The target is a STAS domain-containing protein from Streptacidiphilus.

Target sequence: MVFSIARDACAIVVVTVHGPLTVDNRPVLCRAVDDELRLHAARVVVDFGDGELGPVDVSTALRIERMCRGRATACALVTGDRDRLRQALADNAADGYGPVIATNLAAALAPARAAGLPPT

Starting binder sequence: GPEERRATVKRLMRMIKEAESKEEVEEIFAKGTARLIELAKELEPKYLNEVKKYVSANGKHLKKAETLDDKKNVANDALILIMFVFRMAEE

The predicted pose of the binder on its target:
Amino acid sequence: MVFSIARDACAIVVVTVHGPLTVDNRPVLCRAVDDELRLHAARVVVDFGDGELGPVDVSTALRIERMCRGRATACALVTGDRDRLRQALADNAADGYGPVIATNLAAALAPARAAGLPPT
Amino acid sequence: GPEERRATVKRLMRMIKEAESKEEVEEIFAKGTARLIELAKELEPKYLNEVKKYVSANGKHLKKAETLDDKKNVANDALILIMFVFRMAEE
């Protein structure tokens, strides 16, 4: 499998991309994430690692963000290529909200509880 | 130029979002990607070839998609792909 998916006890779902995503294998990843969202994932994190993002990686990231937004589920994207991903979001998202973009998985996981809490 | 290429992609995304039938999505995608390939002729051959390959591969998936929402998702994903190729070509 070109990716792996894991769900922790807090219903945080981490998708790790290990190999090249293609137009042909991306639907499997998208279906797996959709299944987790239907099972009430609290947050979805997609980790692309440190490599350069290709067009399919970017398209997949934006697809997953859109799926999460449609279910009011928090989305975080991990990439060493943050500037390109931010540009892709700006090019394709008109509205103010976007996913958290982090350079490593630990950073993407650290703010999840704080980011979701209302002020008291 | 680059502004026209990006504006064309954005217009197609809006048309896909507003489409009311599977046939309409297929027509928008076919005509729209033909225009994007024409615009991509401004680019180095490697980027033009990438656009052509992504249009072909996503066109096959678009044909197989069964619902209006699935067709919209395939078309939208493909347009995001092409937008990113256009951005890479600007670097």
């Amino acid at each position: 499998m070109v990716f792996s998916i894991a769900r922790d006890a807090c219903a945080i779902v981490v998708v790790t991309v290990h190999g090249p995503l293609t137009v042909d294998n991306r639907p499997v990843l998208c279906r797996a994430v959709d299944d987790e969202l239907r099972l009430h994932a609290a947050r979805v994190v997609v980790d692309f690692g440190d490599g350069e993002l290709g067009p399919v990686d970017v398209s997949t990231a934006l697809r997953i963000e859109r799926m999460c937004r449609g279910r009011a589920t928090a989305c975080a994207l991990v990439t060493g290529d943050r500037d390109r991903l931010r540009q892709a979001l700006a090019d394709n998202a008109a509205d103010g909200y976007g996913p958290v973009i982090a350079t490593n998985l630990a950073a993407a996981l650290a703010p999840a509880r704080a980011a979701g809490l209302p002020p008291t | 130029g680059p502004e026209e290429r990006r504006a064309t992609v954005k217009r197609l995304m809006r048309m896909i979002k507003e489409a009311e039938s599977k046939e309409e999505v297929e027509e928008i995608f076919a005509k729209g990607t033909a225009r994007l390939i024409e615009l991509a002729k401004e680019l180095e051959p490697k980027y033009l070839n990438e656009v052509k390959k992504y249009v072909s591969a996503n066109g096959k998936h678009l044909k197989k998609a069964e619902t209006l929402d699935d067709k919209k998702n395939v078309a939208n994903d493909a347009l995001i792909l092409i937008m990113f190729v256009f951005r890479m070509a600007e670097e």

All structures and changes in binding described here come from computation, not from experiment.

## Glu91 to tryptophan

With tryptophan in place of Glu91, at the binder's C-terminus, predicted affinity rises. The glutamate forms a salt bridge with the target's Arg84, whereas tryptophan packs against both Arg84 and Gln87. The binder's Phe84 also gains contact with target Ala88. A broad ring lying against long polar side chains seems to be worth more here than a charge pair. This variant becomes the parent.

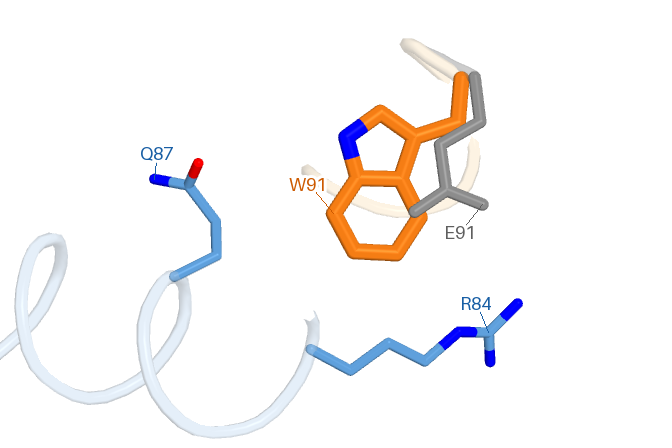
Tryptophan (orange, new) in place of Glu91 (gray, old), with the target's Arg84 and Gln87 (blue). Dashes in these pictures mark polar contacts in a single prediction; only those that persist from model to model count as bonds in the text.

## Met88 to lysine

Lysine in place of Met88, on the binder's fourth helix, scores far below the parent. Methionine rests on the target's Pro55, but the variant has no reliable bound structure, so its contacts are unknown. A positive charge may be unwelcome beside this nonpolar ring.

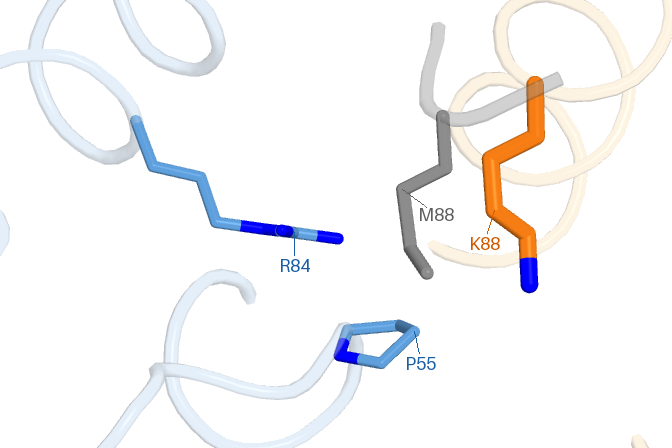
Lysine in place of Met88, with the target's Pro55 and Arg84.

## Phe84 to valine

Valine in place of Phe84, one turn earlier, makes predicted affinity fall sharply. Phenylalanine spans the target's Gly54, Pro55, Val58, Arg84 and Ala88; valine reaches only Pro55 and Val58. The binder's Asn58 and His61 also lose contact with target Val23, and a new salt bridge from binder Asp77 to target Arg26 does not compensate. Valine is probably too small for the space.

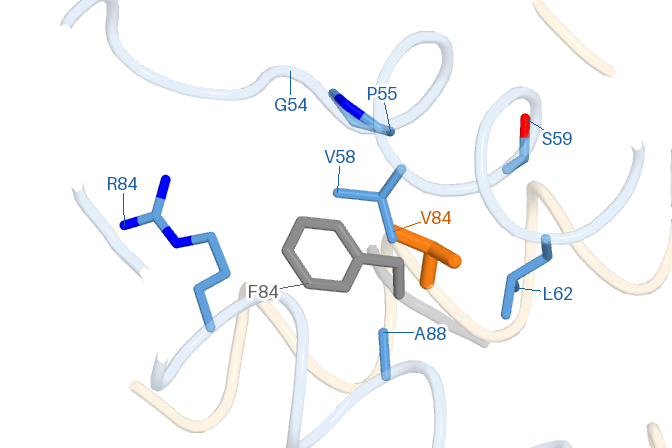
Valine in place of Phe84, with target residues including Gly54, Pro55, Val58, Arg84 and Ala88.

## Asp77 to glycine

The variant with glycine in place of Asp77, also on the fourth helix, scores far below the parent. Aspartate packs against the target's Arg26 and Arg63, forms salt bridges with Arg63 and Arg66, and shares a backbone hydrogen bond with Ser59. The variant cannot be placed on the target with confidence. Losing the acid among these arginines is a likely cause, though glycine may also weaken the helix.

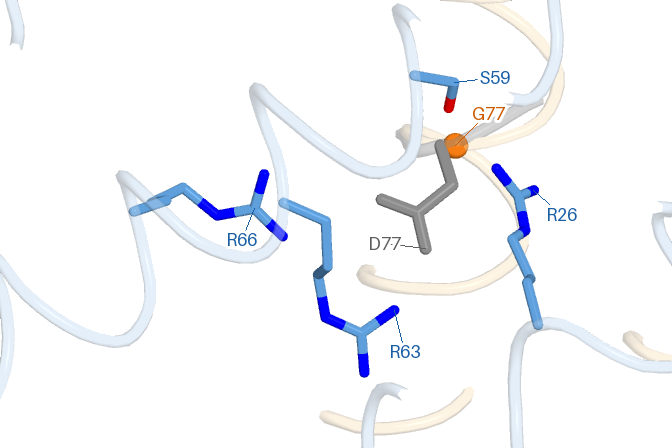
Glycine in place of Asp77, overlaid on the parent's pose, with the target's Arg26, Ser59, Arg63 and Arg66.

## Leu81 to glutamate

Glutamate in place of Leu81, midway along the fourth helix, leaves predicted affinity about the same. It keeps leucine's packing on the target's Pro55 and Val56, and adds a salt bridge to Arg26 and a hydrogen bond to Ser59. However, the binder's Asp77 loses its own bond to Ser59, and Phe84 leaves target Ala88. These losses, and the cost of stripping water from a charge, may cancel the gains. Leucine stays.

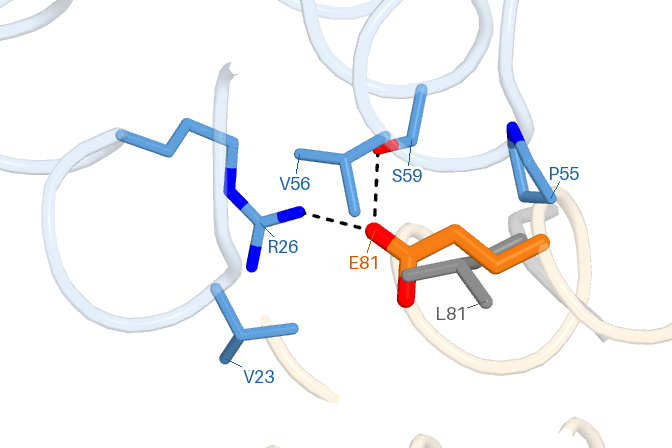
Glutamate in place of Leu81, with the target's Val23, Arg26, Pro55, Val56 and Ser59.

## Ile80 to valine

Valine in place of the neighboring Ile80 scores level with the parent. Both side chains touch the target's Ser59, Leu62 and Asn92, so isoleucine's extra carbon appears to add little. The parent is unchanged.

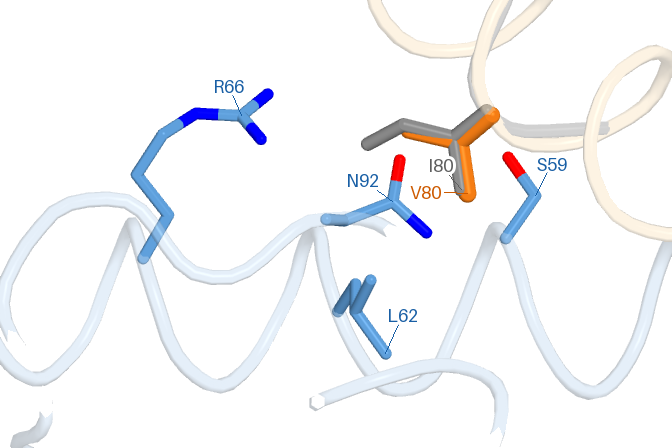
Valine in place of Ile80, with the target's Ser59, Leu62, Arg66 and Asn92.

## Leu81 to methionine

Methionine in place of Leu81 scores above the parent. Leucine covers the target's Pro55 and Val56, and methionine extends this to Val23, Arg26 and Ser59. Target Arg26 gains a salt bridge with binder Asp77 while losing a hydrogen bond with binder Asn58. The longer, flexible side chain probably fills the site better without bringing in a charge. The new parent carries both Met81 and Trp91.

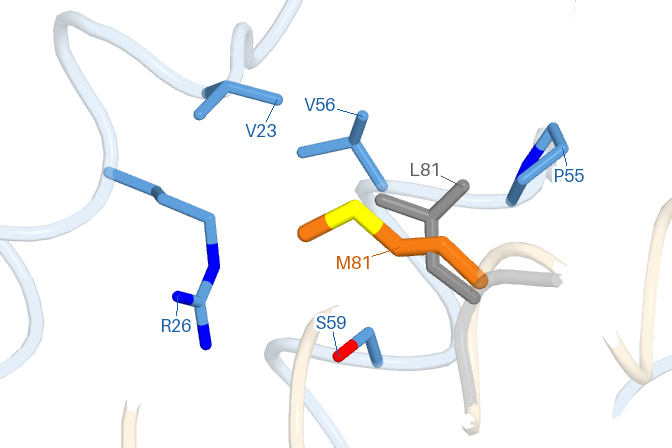
Methionine in place of Leu81, with the target's Val23, Arg26, Pro55, Val56 and Ser59.

## Asn76 to glutamate

Predicted affinity holds steady with glutamate in place of Asn76, on the fourth helix. Asparagine only grazes the target's Arg66, while glutamate forms a salt bridge with Arg63, which also gains hydrogen bonds to binder Asn73. Since Asp77 already pairs with that arginine, a second acid may have little to offer. The substitution is not kept.

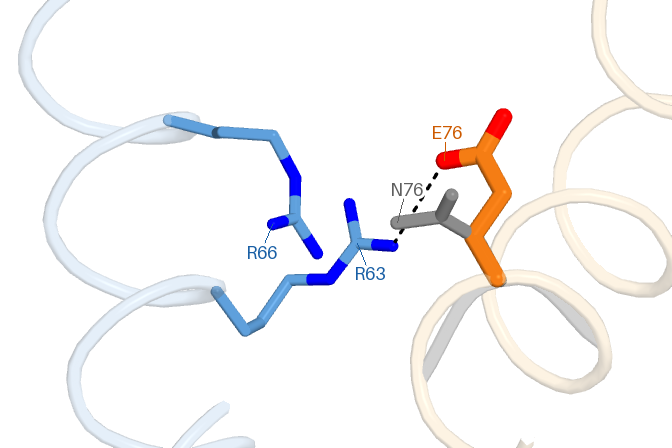
Glutamate in place of Asn76, with the target's Arg63 and Arg66.

## Asn73 to aspartate

Aspartate in place of Asn73, a turn earlier, scores about the same as the parent. It preserves the packing against the target's Arg63 and adds a salt bridge to it. Again, an extra charge pair brings no predicted benefit, and asparagine stays.

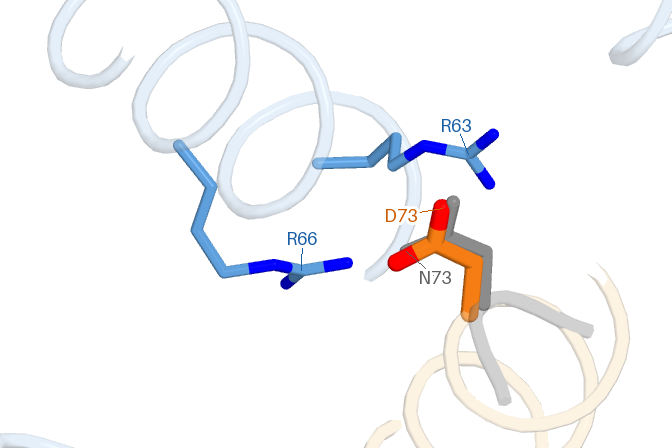
Aspartate in place of Asn73, with the target's Arg63 and Arg66.

## Met81 to glycine

With glycine in place of Met81, predicted affinity falls steeply. Methionine's broad contact with the target's Val23, Arg26, Pro55, Val56 and Ser59 shrinks to a faint touch on Pro55 and Ser59. The binder's Asp77 and Phe84 lose contacts too, and new ones from its Glu50, Tyr54 and Asn58 do not make up the difference. Glycine likely leaves a gap that leucine, glutamate and methionine all occupy, and it may loosen the helix.

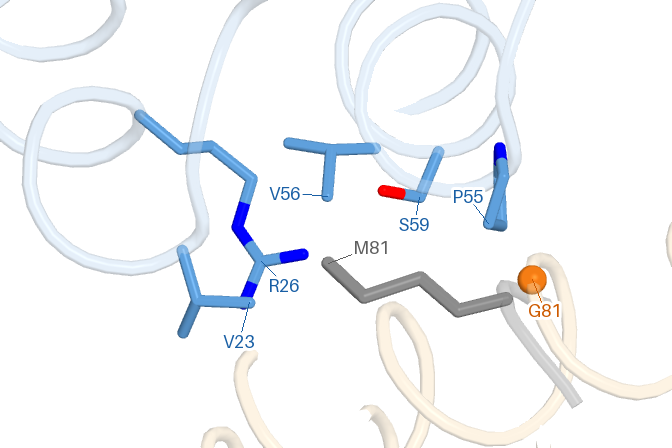
Glycine in place of Met81, with the target's Val23, Arg26, Pro55, Val56 and Ser59.

## His61 to leucine

Leucine in place of His61, on the binder's third helix, makes no real difference to predicted affinity. A hydrogen bond to the target's Asp24 gives way to packing on Val23, apparently an even trade. The parent keeps histidine.

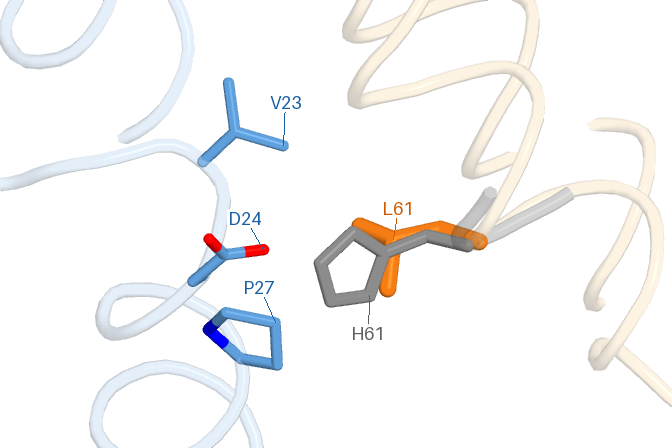
Leucine in place of His61, with the target's Val23, Asp24 and Pro27.

## Asn76 to tryptophan

Tryptophan in place of Asn76 scores on a par with the parent and is not adopted. Like asparagine, it only brushes the target's Arg66. The large ring seems to find little surface to lie against here.

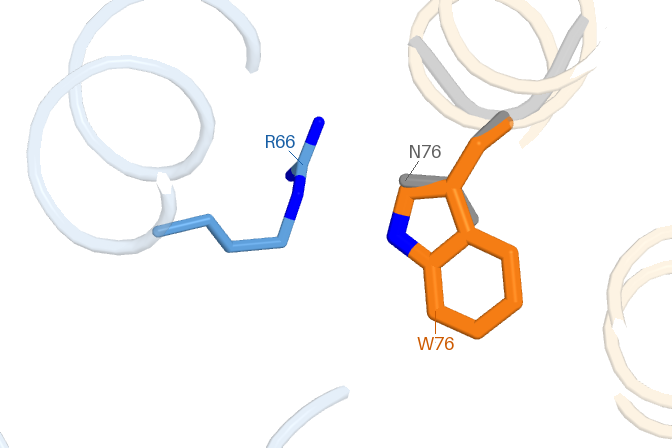
Tryptophan in place of Asn76, with the target's Arg66.

## Ala57 to asparagine

With asparagine in place of Ala57, on the third helix, predicted affinity is essentially unchanged. Either residue packs on the target's Val23, and the amide finds no hydrogen-bond partner on the target. Binder Met13 settles against target Asn92, to no evident benefit. Alanine stays.

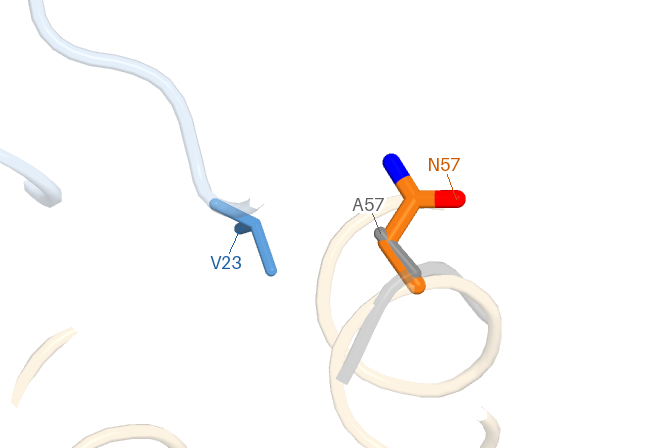
Asparagine in place of Ala57, with the target's Val23.

## Met13 to threonine

Threonine in place of Met13, on the binder's first helix, roughly matches the parent's score. Methionine only skims the target's Asn92, and threonine makes no consistent contact, so there is probably little to lose. The parent stands.

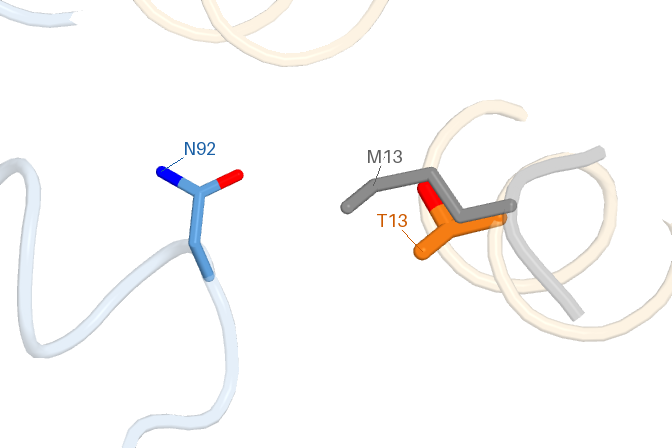
Threonine in place of Met13, with the target's Asn92.

## Phe84 to tyrosine

Tyrosine in place of Phe84 leaves predicted affinity about where it is. The ring still covers the target's Gly54, Pro55, Val58 and Ala88, although it no longer packs on Arg84 and binder Trp91 loses target Gln87. Keeping an aromatic ring seems to preserve most of the fit. Phenylalanine is retained.

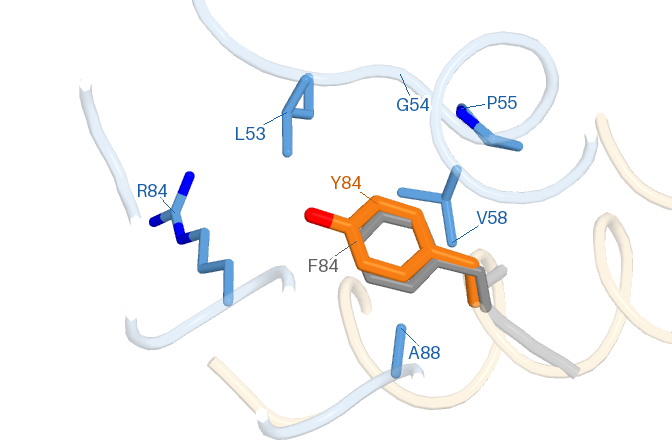
Tyrosine in place of Phe84, with the target's Leu53, Gly54, Pro55, Val58, Arg84 and Ala88.

## Arg87 to leucine

Predicted affinity falls with leucine in place of Arg87, late in the fourth helix. Arginine packs on the target's Gln87 and forms a salt bridge with its Asp91. Leucine touches both but cannot pair with the acid, and binder Ile80 loses contact with target Asn92. This charge pair appears to matter, and arginine stays.

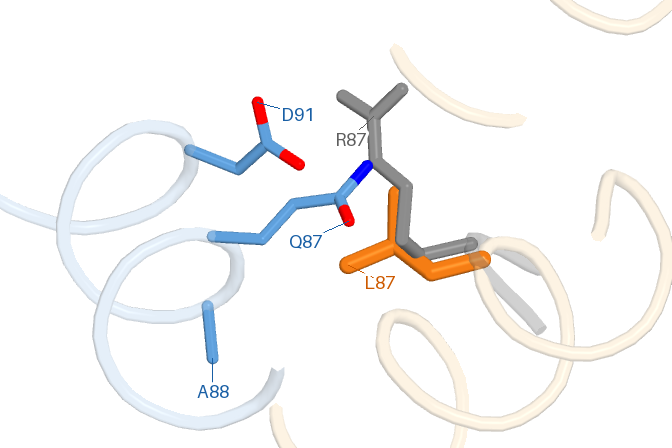
Leucine in place of Arg87, with the target's Gln87, Ala88 and Asp91.

## Tyr54 to leucine

Leucine in place of Tyr54, on the third helix, scores much like the parent and is not kept. Tyrosine packs on the target's Val23, Pro55 and Val56, all of which leucine barely reaches. The contacts do not explain why this costs so little.

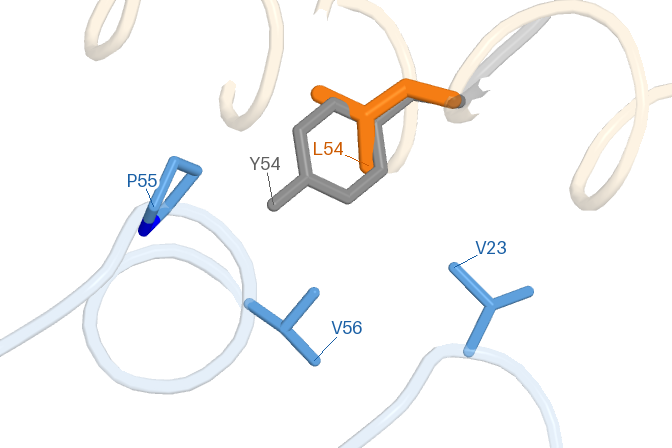
Leucine in place of Tyr54, with the target's Val23, Pro55 and Val56.

## Phe84 to isoleucine

Isoleucine in place of Phe84 scores below the parent. Like valine, it holds the target's Pro55 and Val58 but loses Gly54, Arg84 and Ala88. Binder Trp91 also loses target Gln87, while binder Lys10 gains packing on target Asp91. Both branched side chains fall short where tyrosine does not, suggesting that the site needs a ring's reach and flat shape as well as hydrophobicity.

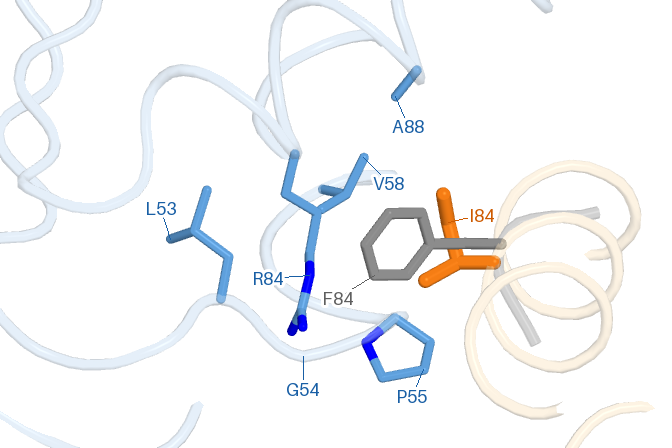
Isoleucine in place of Phe84, with the target's Leu53, Gly54, Pro55, Val58, Arg84 and Ala88.

## What the predictions favor

The best design carries methionine in place of Leu81 and tryptophan in place of Glu91. It scores far above the starting binder, and its interface is modelled with confidence.

Best binder sequence: GPEERRATVKRLMRMIKEAESKEEVEEIFAKGTARLIELAKELEPKYLNEVKKYVSANGKHLKKAETLDDKKNVANDALIMIMFVFRMAEW

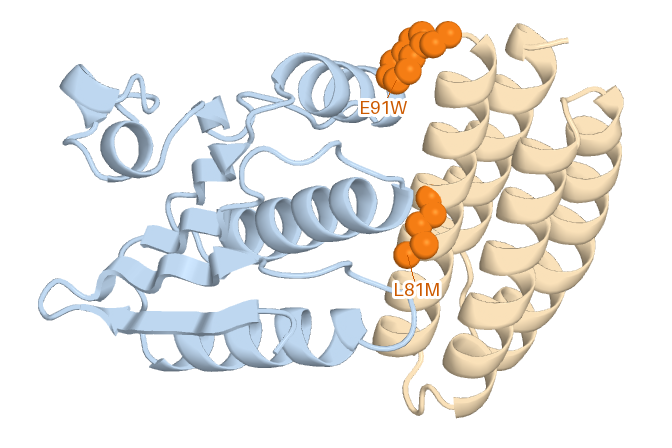
The whole complex, with the target pale blue, the binder pale orange, and Met81 and Trp91 as orange spheres.

The binder's fourth helix and C-terminus carry the interface. Around the target's Pro55, the predictions favor a long, uncharged side chain at binder position 81, an aromatic ring at 84, and methionine over lysine at 88. On either side, they favor aspartate at 77, facing the target's Arg26, Arg63 and Arg66, and arginine at 87, paired with the target's Asp91. Tryptophan at 91 adds packing on the target's Arg84 and Gln87.

Binder positions 13, 54, 57, 61, 73, 76 and 80 tolerate the substitutions tried, and extra acids near the target's Arg63 bring no predicted gain. The choices to avoid are glycine at 77 or 81, valine or isoleucine at 84, leucine at 87 and lysine at 88.